Researcher: The target is a bacterial DUF5678 domain-containing protein: MTDKKRFLEKNSILIKEFDRYVLEHPAFANKIPDNALVVMHLEGDDEFNNWAKETAQSVAEKDNPIVYVTITELKPVRSRIEKLKLELAA

The starting antibody Fv, numbered sequentially along each chain, is: VH: QVQLVQSGAEVKKPGSSVKVSCKASGYTSDDYLISWVRQAPGQGLEYLGIIDLEDGETNYNEKFKGRVTITADKSTSTAYMELSSLRSEDTAVYYCARGPLMDFEIPNPEFVWGQGTMVTVSS VL: DVVMTQSPLSLPVTLGQPASISCRSSQSFLHLIAGPNLYWFQQRPGQSPRRLIYKVSKRDSGVPDRFSGSGSGTDFTLKISRVEAEDVGVYYCMQSFFFTLTFGQGTKLEIK

Predicted starting complex, target first:
């Protein structure tokens, strides 16, 4: 997996989390200009953040203000199992 | 001017496997992927999976992940899709398509379809 | 996962009249770096699909300007300003997002 693909994978994970956040917080989307190019940053990951910033600067079209959404904390991944039962075979 | 040429039609029995090829020719650039999509008679388009010809990395539609295998031969610019444990419901035209990995970076990204391969599954 | 819902599924249109096809995504489409991208494809009878629109609103090379795409958020539209006989076929919206493609059900355009 190339560095570009590694960054794309991380970016897609953050985008999916951001999409869920916006669906749960619809008023937040109203704060983002309609023509804004939205760039995901993750606090503490300078390599990814530099890649995202450089990519945004290279692809921004005229009239696209660049807006950074910096995720400062992600909840840890947790099991969705609420209940389970262990049975030993005889 | 990228062209995708697929292998010919196949007739298969239930329970068997089929392997369809897709050869990319013409001028090509990096960061393009080969996708596999099928269309049953009178039905819509259904995504099966995707492969990067450069490094062979794949992603599958979860619906087919246990039955579909996508591979590539970089030296011949050819992708392959194999579907196992065939059923009559798998009768469809199978397409490959080529599009960019990062289409937002490319001002006019290519997206090209192969001619399709009819796979008929009948007892 | 993402679901793309098209309406109508069948669209009879008189020659020379406008046509409009809607596509709704279960995923929000903000203008994001390497985010979801929206395409429209045309499939004429007996042929492979052909790209009409990429990046929501950009026409592919050789696509007549009577075709236009628009939309934002979860709602997207393909418009044909004046339908011609050659426009008969099935139209699909599609989202691409990191190694995954998701198609709408298709809209069959017919001349009535």

Modeller: Nothing here is measured; every structure and every effect on binding is a model's prediction.

Researcher: What's the binding verdict on heavy-chain D52N with light-chain L30M and L32R?

Modeller: Unfavorable: much weaker predicted binding than the start, which remains the running best. Heavy-chain D52 gives up the charge that pairs with target K5. Light-chain L30 and L32 originally touch target F18, and L32 also meets I15 and V38, a greasy patch that probably suits arginine poorly. The variant has no reliable pose, and no single mutation can be blamed.

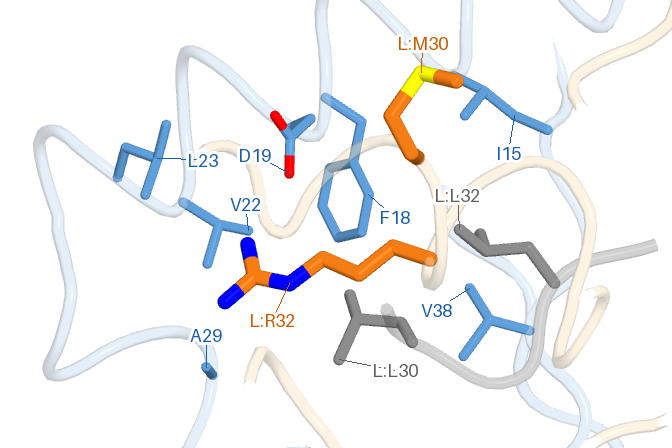
Light-chain L32R and L30M are overlaid on the earlier pose near target I15, F18 and V38, with old side chains gray, new ones orange and target residues blue. In every panel, a dashed line is a polar contact in that particular model; the text counts only contacts that most of the models share.

Researcher: Do light-chain S28N, H31N and F99D give better affinity than the running best?

Modeller: Yes, better predicted affinity, and all three carry forward. Light-chain N31 keeps histidine's contact with target L37 and backbone pairing with V38, and now hydrogen-bonds to the A36 backbone. That may help, though its share is unknown. Light-chain position 28 keeps its backbone hydrogen bond to target D19, while position 99 loses a glancing touch on K5. Heavy-chain D103 also gains a salt bridge to target K4.

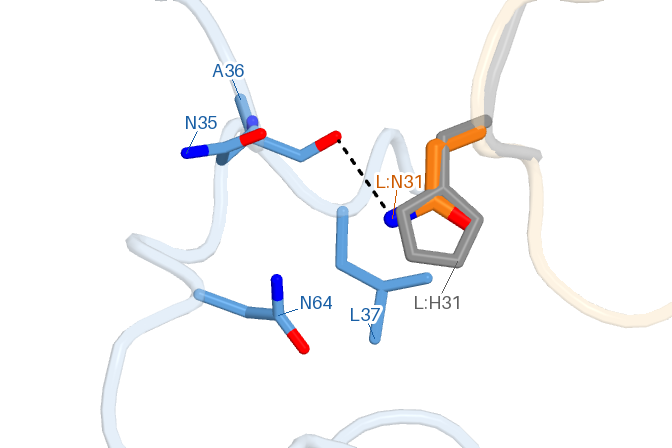
Light-chain H31N is shown beside target A36 and L37.

Researcher: Report the expected outcome of heavy-chain G99H and E105Y with light-chain N28S.

Modeller: Likely severely impaired relative to the running best. Beforehand, heavy-chain E105 hydrogen-bonds to target S58, heavy-chain G99 makes no stable contact, and the light-chain N28 backbone bonds to target D19. Larger side chains might distort the heavy-chain CDR3 loop, but the new pose is too uncertain to tell.

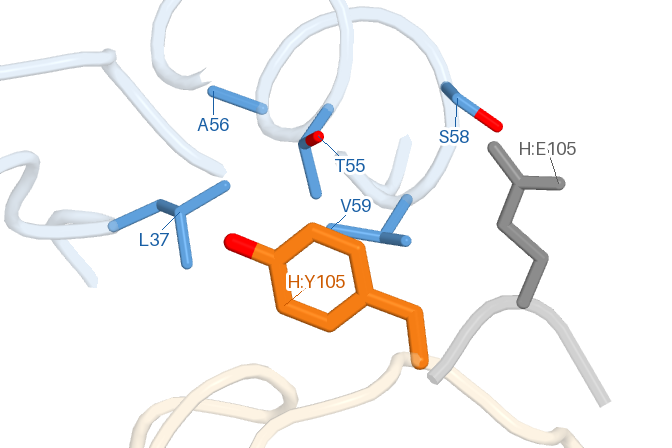
Heavy-chain E105Y is overlaid on the earlier pose near target T55, S58 and V59.

Researcher: Characterize the effect of light-chain F98K.

Modeller: Unfavorable: modelled binding suffers. Phenylalanine lies against target L8, E9 and S12, whereas lysine keeps only E9. Covering this helix face appears to matter more than placing a positive charge near the glutamate.

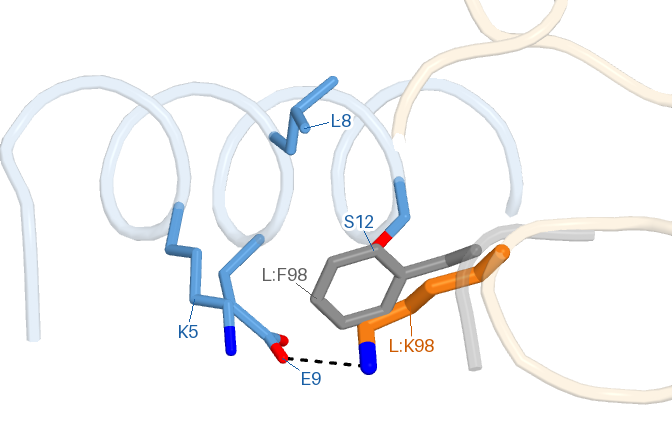
Light-chain F98K is shown with target L8, E9 and S12.

Researcher: How would heavy-chain D52L, M102Y and F104I change the interaction?

Modeller: They are predicted to weaken it. Heavy-chain positions 102 and 104 still touch target L8, but leucine at 52 loses the salt bridge to target K5. That is a plausible cost, although the mutations are not separated and other salt bridges shift too.

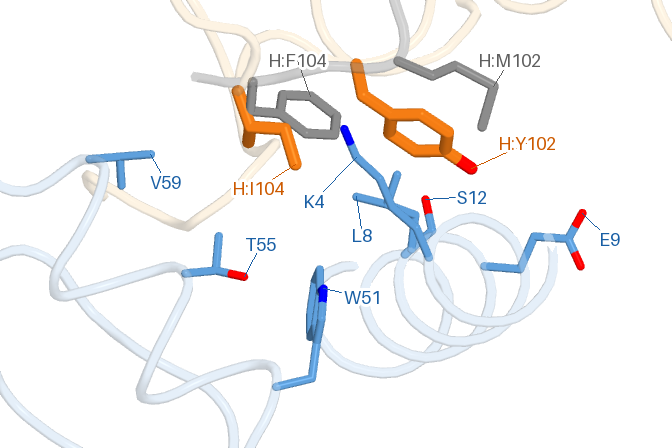
Heavy-chain F104I and M102Y are shown with target K4, L8 and T55.

Researcher: What happens to binding with light-chain I33L?

Modeller: Predicted binding improves, making this the running best. Both isomers nestle among target L37, V39, A52, T55 and A56, with backbone hydrogen bonds to N11 and V38, so their own contacts don't explain the gain. Different branching may settle the interface: light-chain L32 now reaches target F18, and heavy-chain F104 reaches target T55.

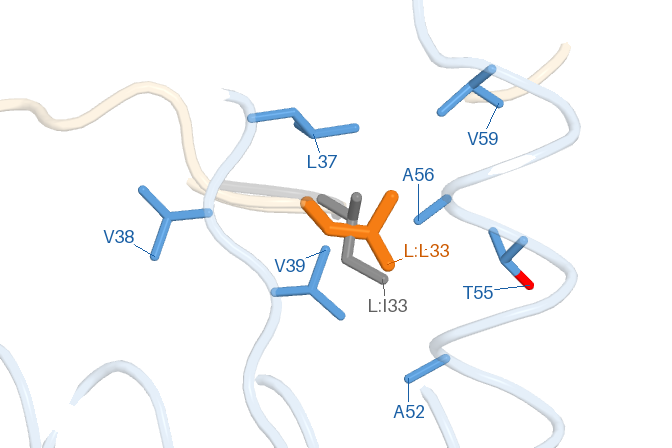
Light-chain I33L is shown among target L37, V39, A52, T55 and A56.

Researcher: What's the verdict on light-chain F97D?

Modeller: Unfavorable: far weaker computed binding. Aspartate forms a salt bridge to target K16 but gives up the ring's packing against S12, I15 and K16. Light-chain N31 also loses its backbone pairing with target V38. One charge pair seems a poor substitute for that nonpolar cover.

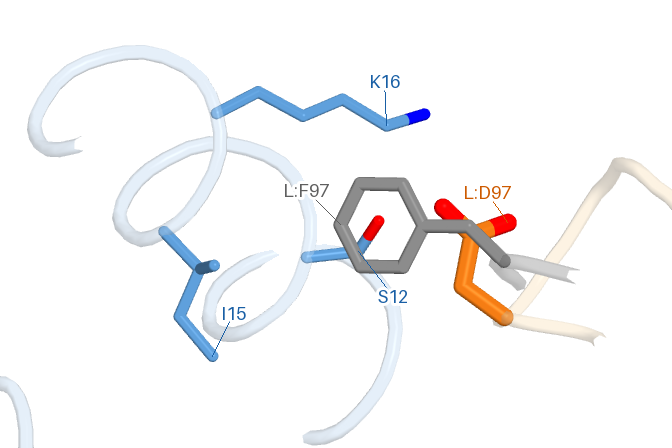
Light-chain F97D is shown beside target S12, I15 and K16.

Researcher: Do heavy-chain D31S and E57I give better affinity?

Modeller: No, much poorer predicted affinity. In the running best, heavy-chain D31 touches target M1, while heavy-chain E57 pairs with target K5 but sits near the like-charged E9. Losing these acids may cost more than relieving that repulsion saves, though no dependable pose supports this.

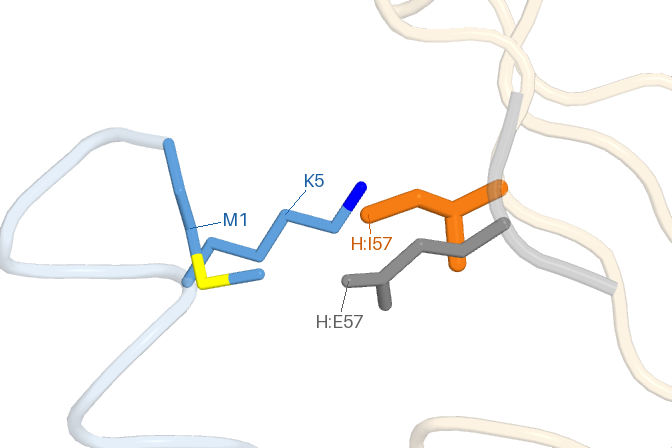
Heavy-chain E57I is shown with target M1 and K5.

Researcher: What's the expected outcome of heavy-chain D31I, D55Q and D103Q?

Modeller: Likely greatly impaired. The original aspartates respectively touch target M1, pair with K5 and pair with K4. The new contacts are uncertain, but glutamine cannot form salt bridges, again suggesting that these target lysines favor acidic partners.

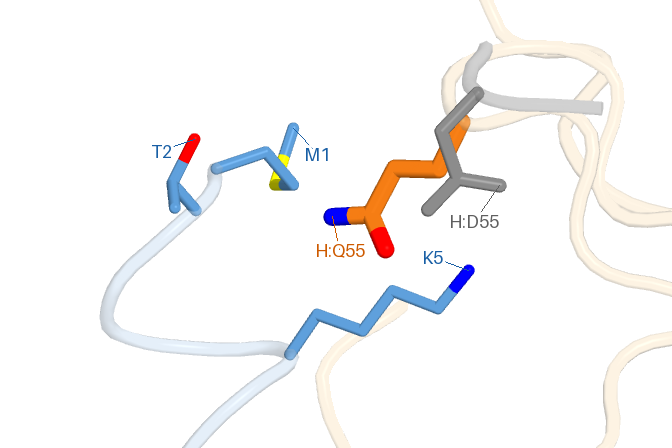
Heavy-chain D55Q is overlaid on the earlier pose near target M1, T2 and K5.

Researcher: Characterize heavy-chain D52M with light-chain L32W and F97V.

Modeller: Unfavorable: predicted binding suffers badly. Tryptophan keeps leucine's contacts with target I15, F18 and V38 and adds M40. However, methionine touches target K5 without a salt bridge, and valine loses phenylalanine's hold on S12, I15 and K16. Those losses could mask any benefit from tryptophan.

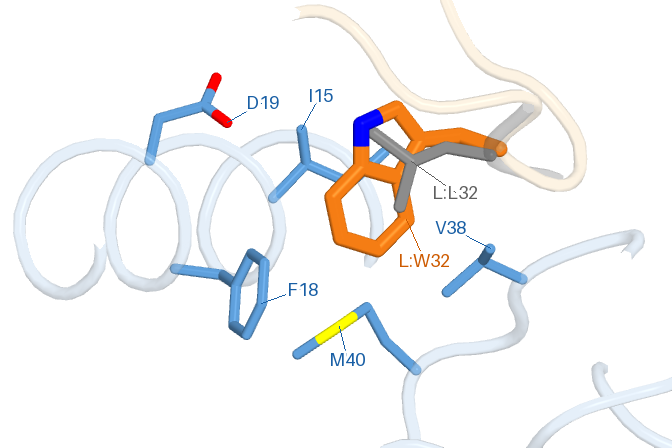
Light-chain L32W is shown among target I15, F18, V38 and M40.

Researcher: How would light-chain N31F and F98T change the interaction?

Modeller: They are expected to weaken it sharply, and the variant cannot be placed confidently. Phenylalanine cannot supply asparagine's side-chain hydrogen bond to target A36, and threonine is probably too small to cover target L8, E9 and S12.

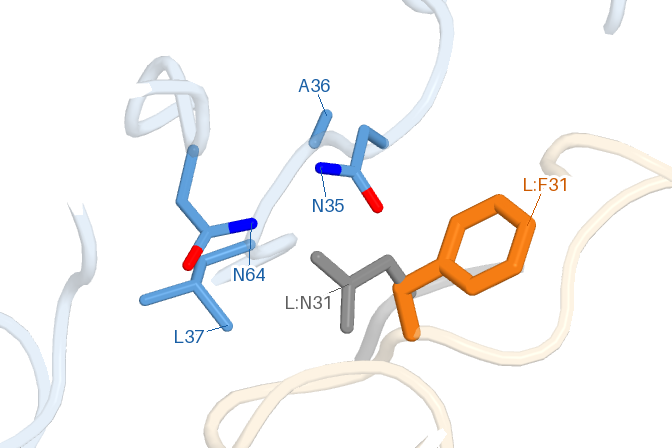
Light-chain N31F is shown near target N35, A36 and L37.

Researcher: What happens with light-chain A34G?

Modeller: Modelled binding deteriorates. Alanine only grazes target L8, N11 and I15, and glycine still brushes the latter two. So small a contact change explains little; glycine may loosen the loop.

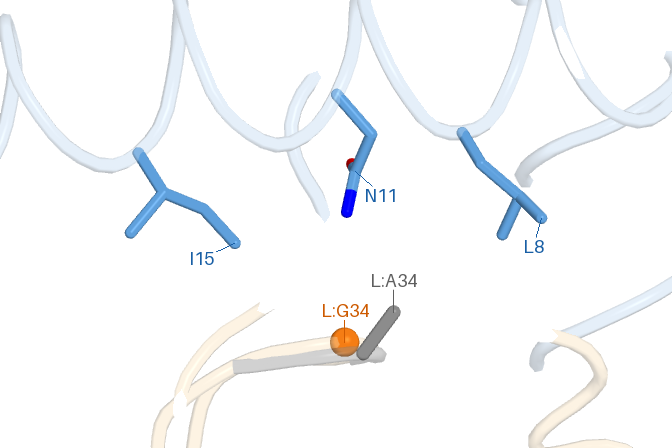
Light-chain A34G is shown with target L8, N11 and I15.

Researcher: What's the verdict on light-chain L32F and L101W?

Modeller: Favorable: stronger predicted binding, and both join the running best. Phenylalanine retains target I15, F18 and V38 and extends to M40. Nearby, light-chain F29 and L30 gain contacts with target D19 and V38 respectively, although light-chain N31 loses target A36 and L37. Fuller packing may explain the gain. Light-chain position 101 makes no lasting target contact before or after, but could contribute indirectly.

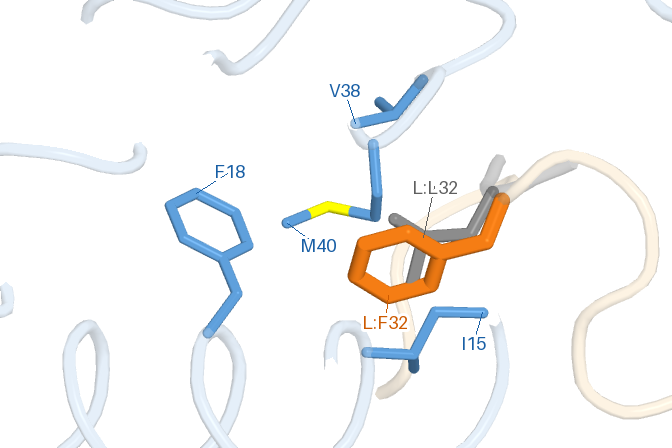
Light-chain L32F is shown among target I15, F18, V38 and M40.

Researcher: Does light-chain N31F alone give better affinity?

Modeller: No, far poorer computed affinity. Backbone pairing with target V38 survives, but heavy-chain F104 loses target L8, and light-chain F29 loses target D19. The bond to target A36 is already absent in the running best, so the ring's bulk may instead be shifting the fit.

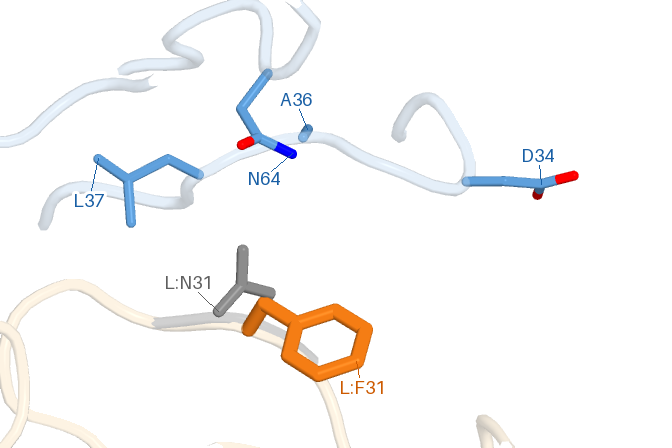
Light-chain N31F is shown near target D34, A36 and L37.

Researcher: Report the expected outcome of heavy-chain L101I with light-chain L33F.

Modeller: Likely strongly impaired. Phenylalanine keeps leucine's contacts and adds target L37, W51 and V59, while isoleucine retains target K5 but loses L8. Light-chain F29 and L30 also lose contacts. The ring may crowd its pocket, or the heavy-chain loss may dominate.

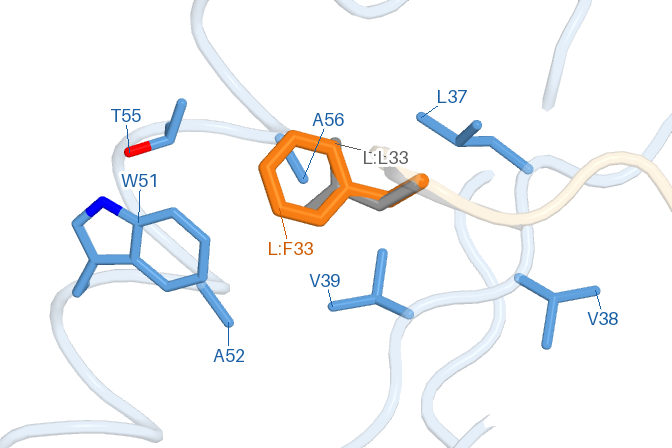
Light-chain L33F is shown among target L37, V39, W51 and T55.

Researcher: Characterize light-chain K58H with F98N.

Modeller: Unfavorable: predicted binding suffers. Histidine replaces the salt bridge to target E61 with a hydrogen bond. Asparagine merely skims target S12 and K16, where phenylalanine covers K5, L8, E9 and S12. Either loss could contribute.

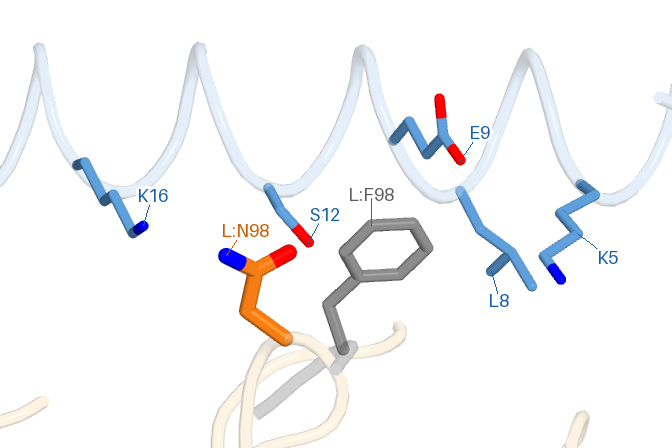
Light-chain F98N is shown with target K5, L8, E9, S12 and K16.

Researcher: Which design is best overall?

Modeller: The one carrying light-chain S28N, H31N, L32F, I33L, F99D and L101W. It is predicted to bind far better than the start, with a confidently modelled interface. Its sequence is: VH: QVQLVQSGAEVKKPGSSVKVSCKASGYTSDDYLISWVRQAPGQGLEYLGIIDLEDGETNYNEKFKGRVTITADKSTSTAYMELSSLRSEDTAVYYCARGPLMDFEIPNPEFVWGQGTMVTVSS VL: DVVMTQSPLSLPVTLGQPASISCRSSQNFLNFLAGPNLYWFQQRPGQSPRRLIYKVSKRDSGVPDRFSGSGSGTDFTLKISRVEAEDVGVYYCMQSFFDTWTFGQGTKLEIK

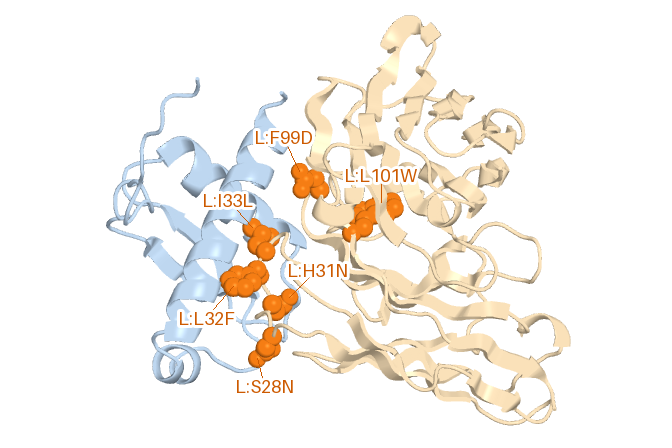
The whole final complex shows the target in pale blue, the binder in pale orange and side chains that differ from the start as orange spheres.

Researcher: What does this target want from a binder?

Modeller: The predictions favor a light-chain CDR1 loop whose backbone pairs with target V38 through positions 31 and 33. They prefer asparagine to phenylalanine at 31, and leucine at 33 against target V39, A52, T55 and A56. Light-chain F32 suits the hydrophobic patch of target I15, F18, V38 and M40, though its benefit is not isolated.

Along the target's first helix, they favor aromatic light-chain F97 and F98, with nonpolar heavy-chain L101, M102 and F104 around target L8. Charge pairs complete the interface: heavy-chain D52 and D55 with target K5, and light-chain K58 with target E61.

Single mutations argue against charges at light-chain 97 or 98, a phenyl ring at 31 and glycine at 34. Combined mutations suggest, less firmly, avoiding arginine at light-chain 32, extra bulk at 33 and removal of the heavy-chain acids facing target K4 and K5.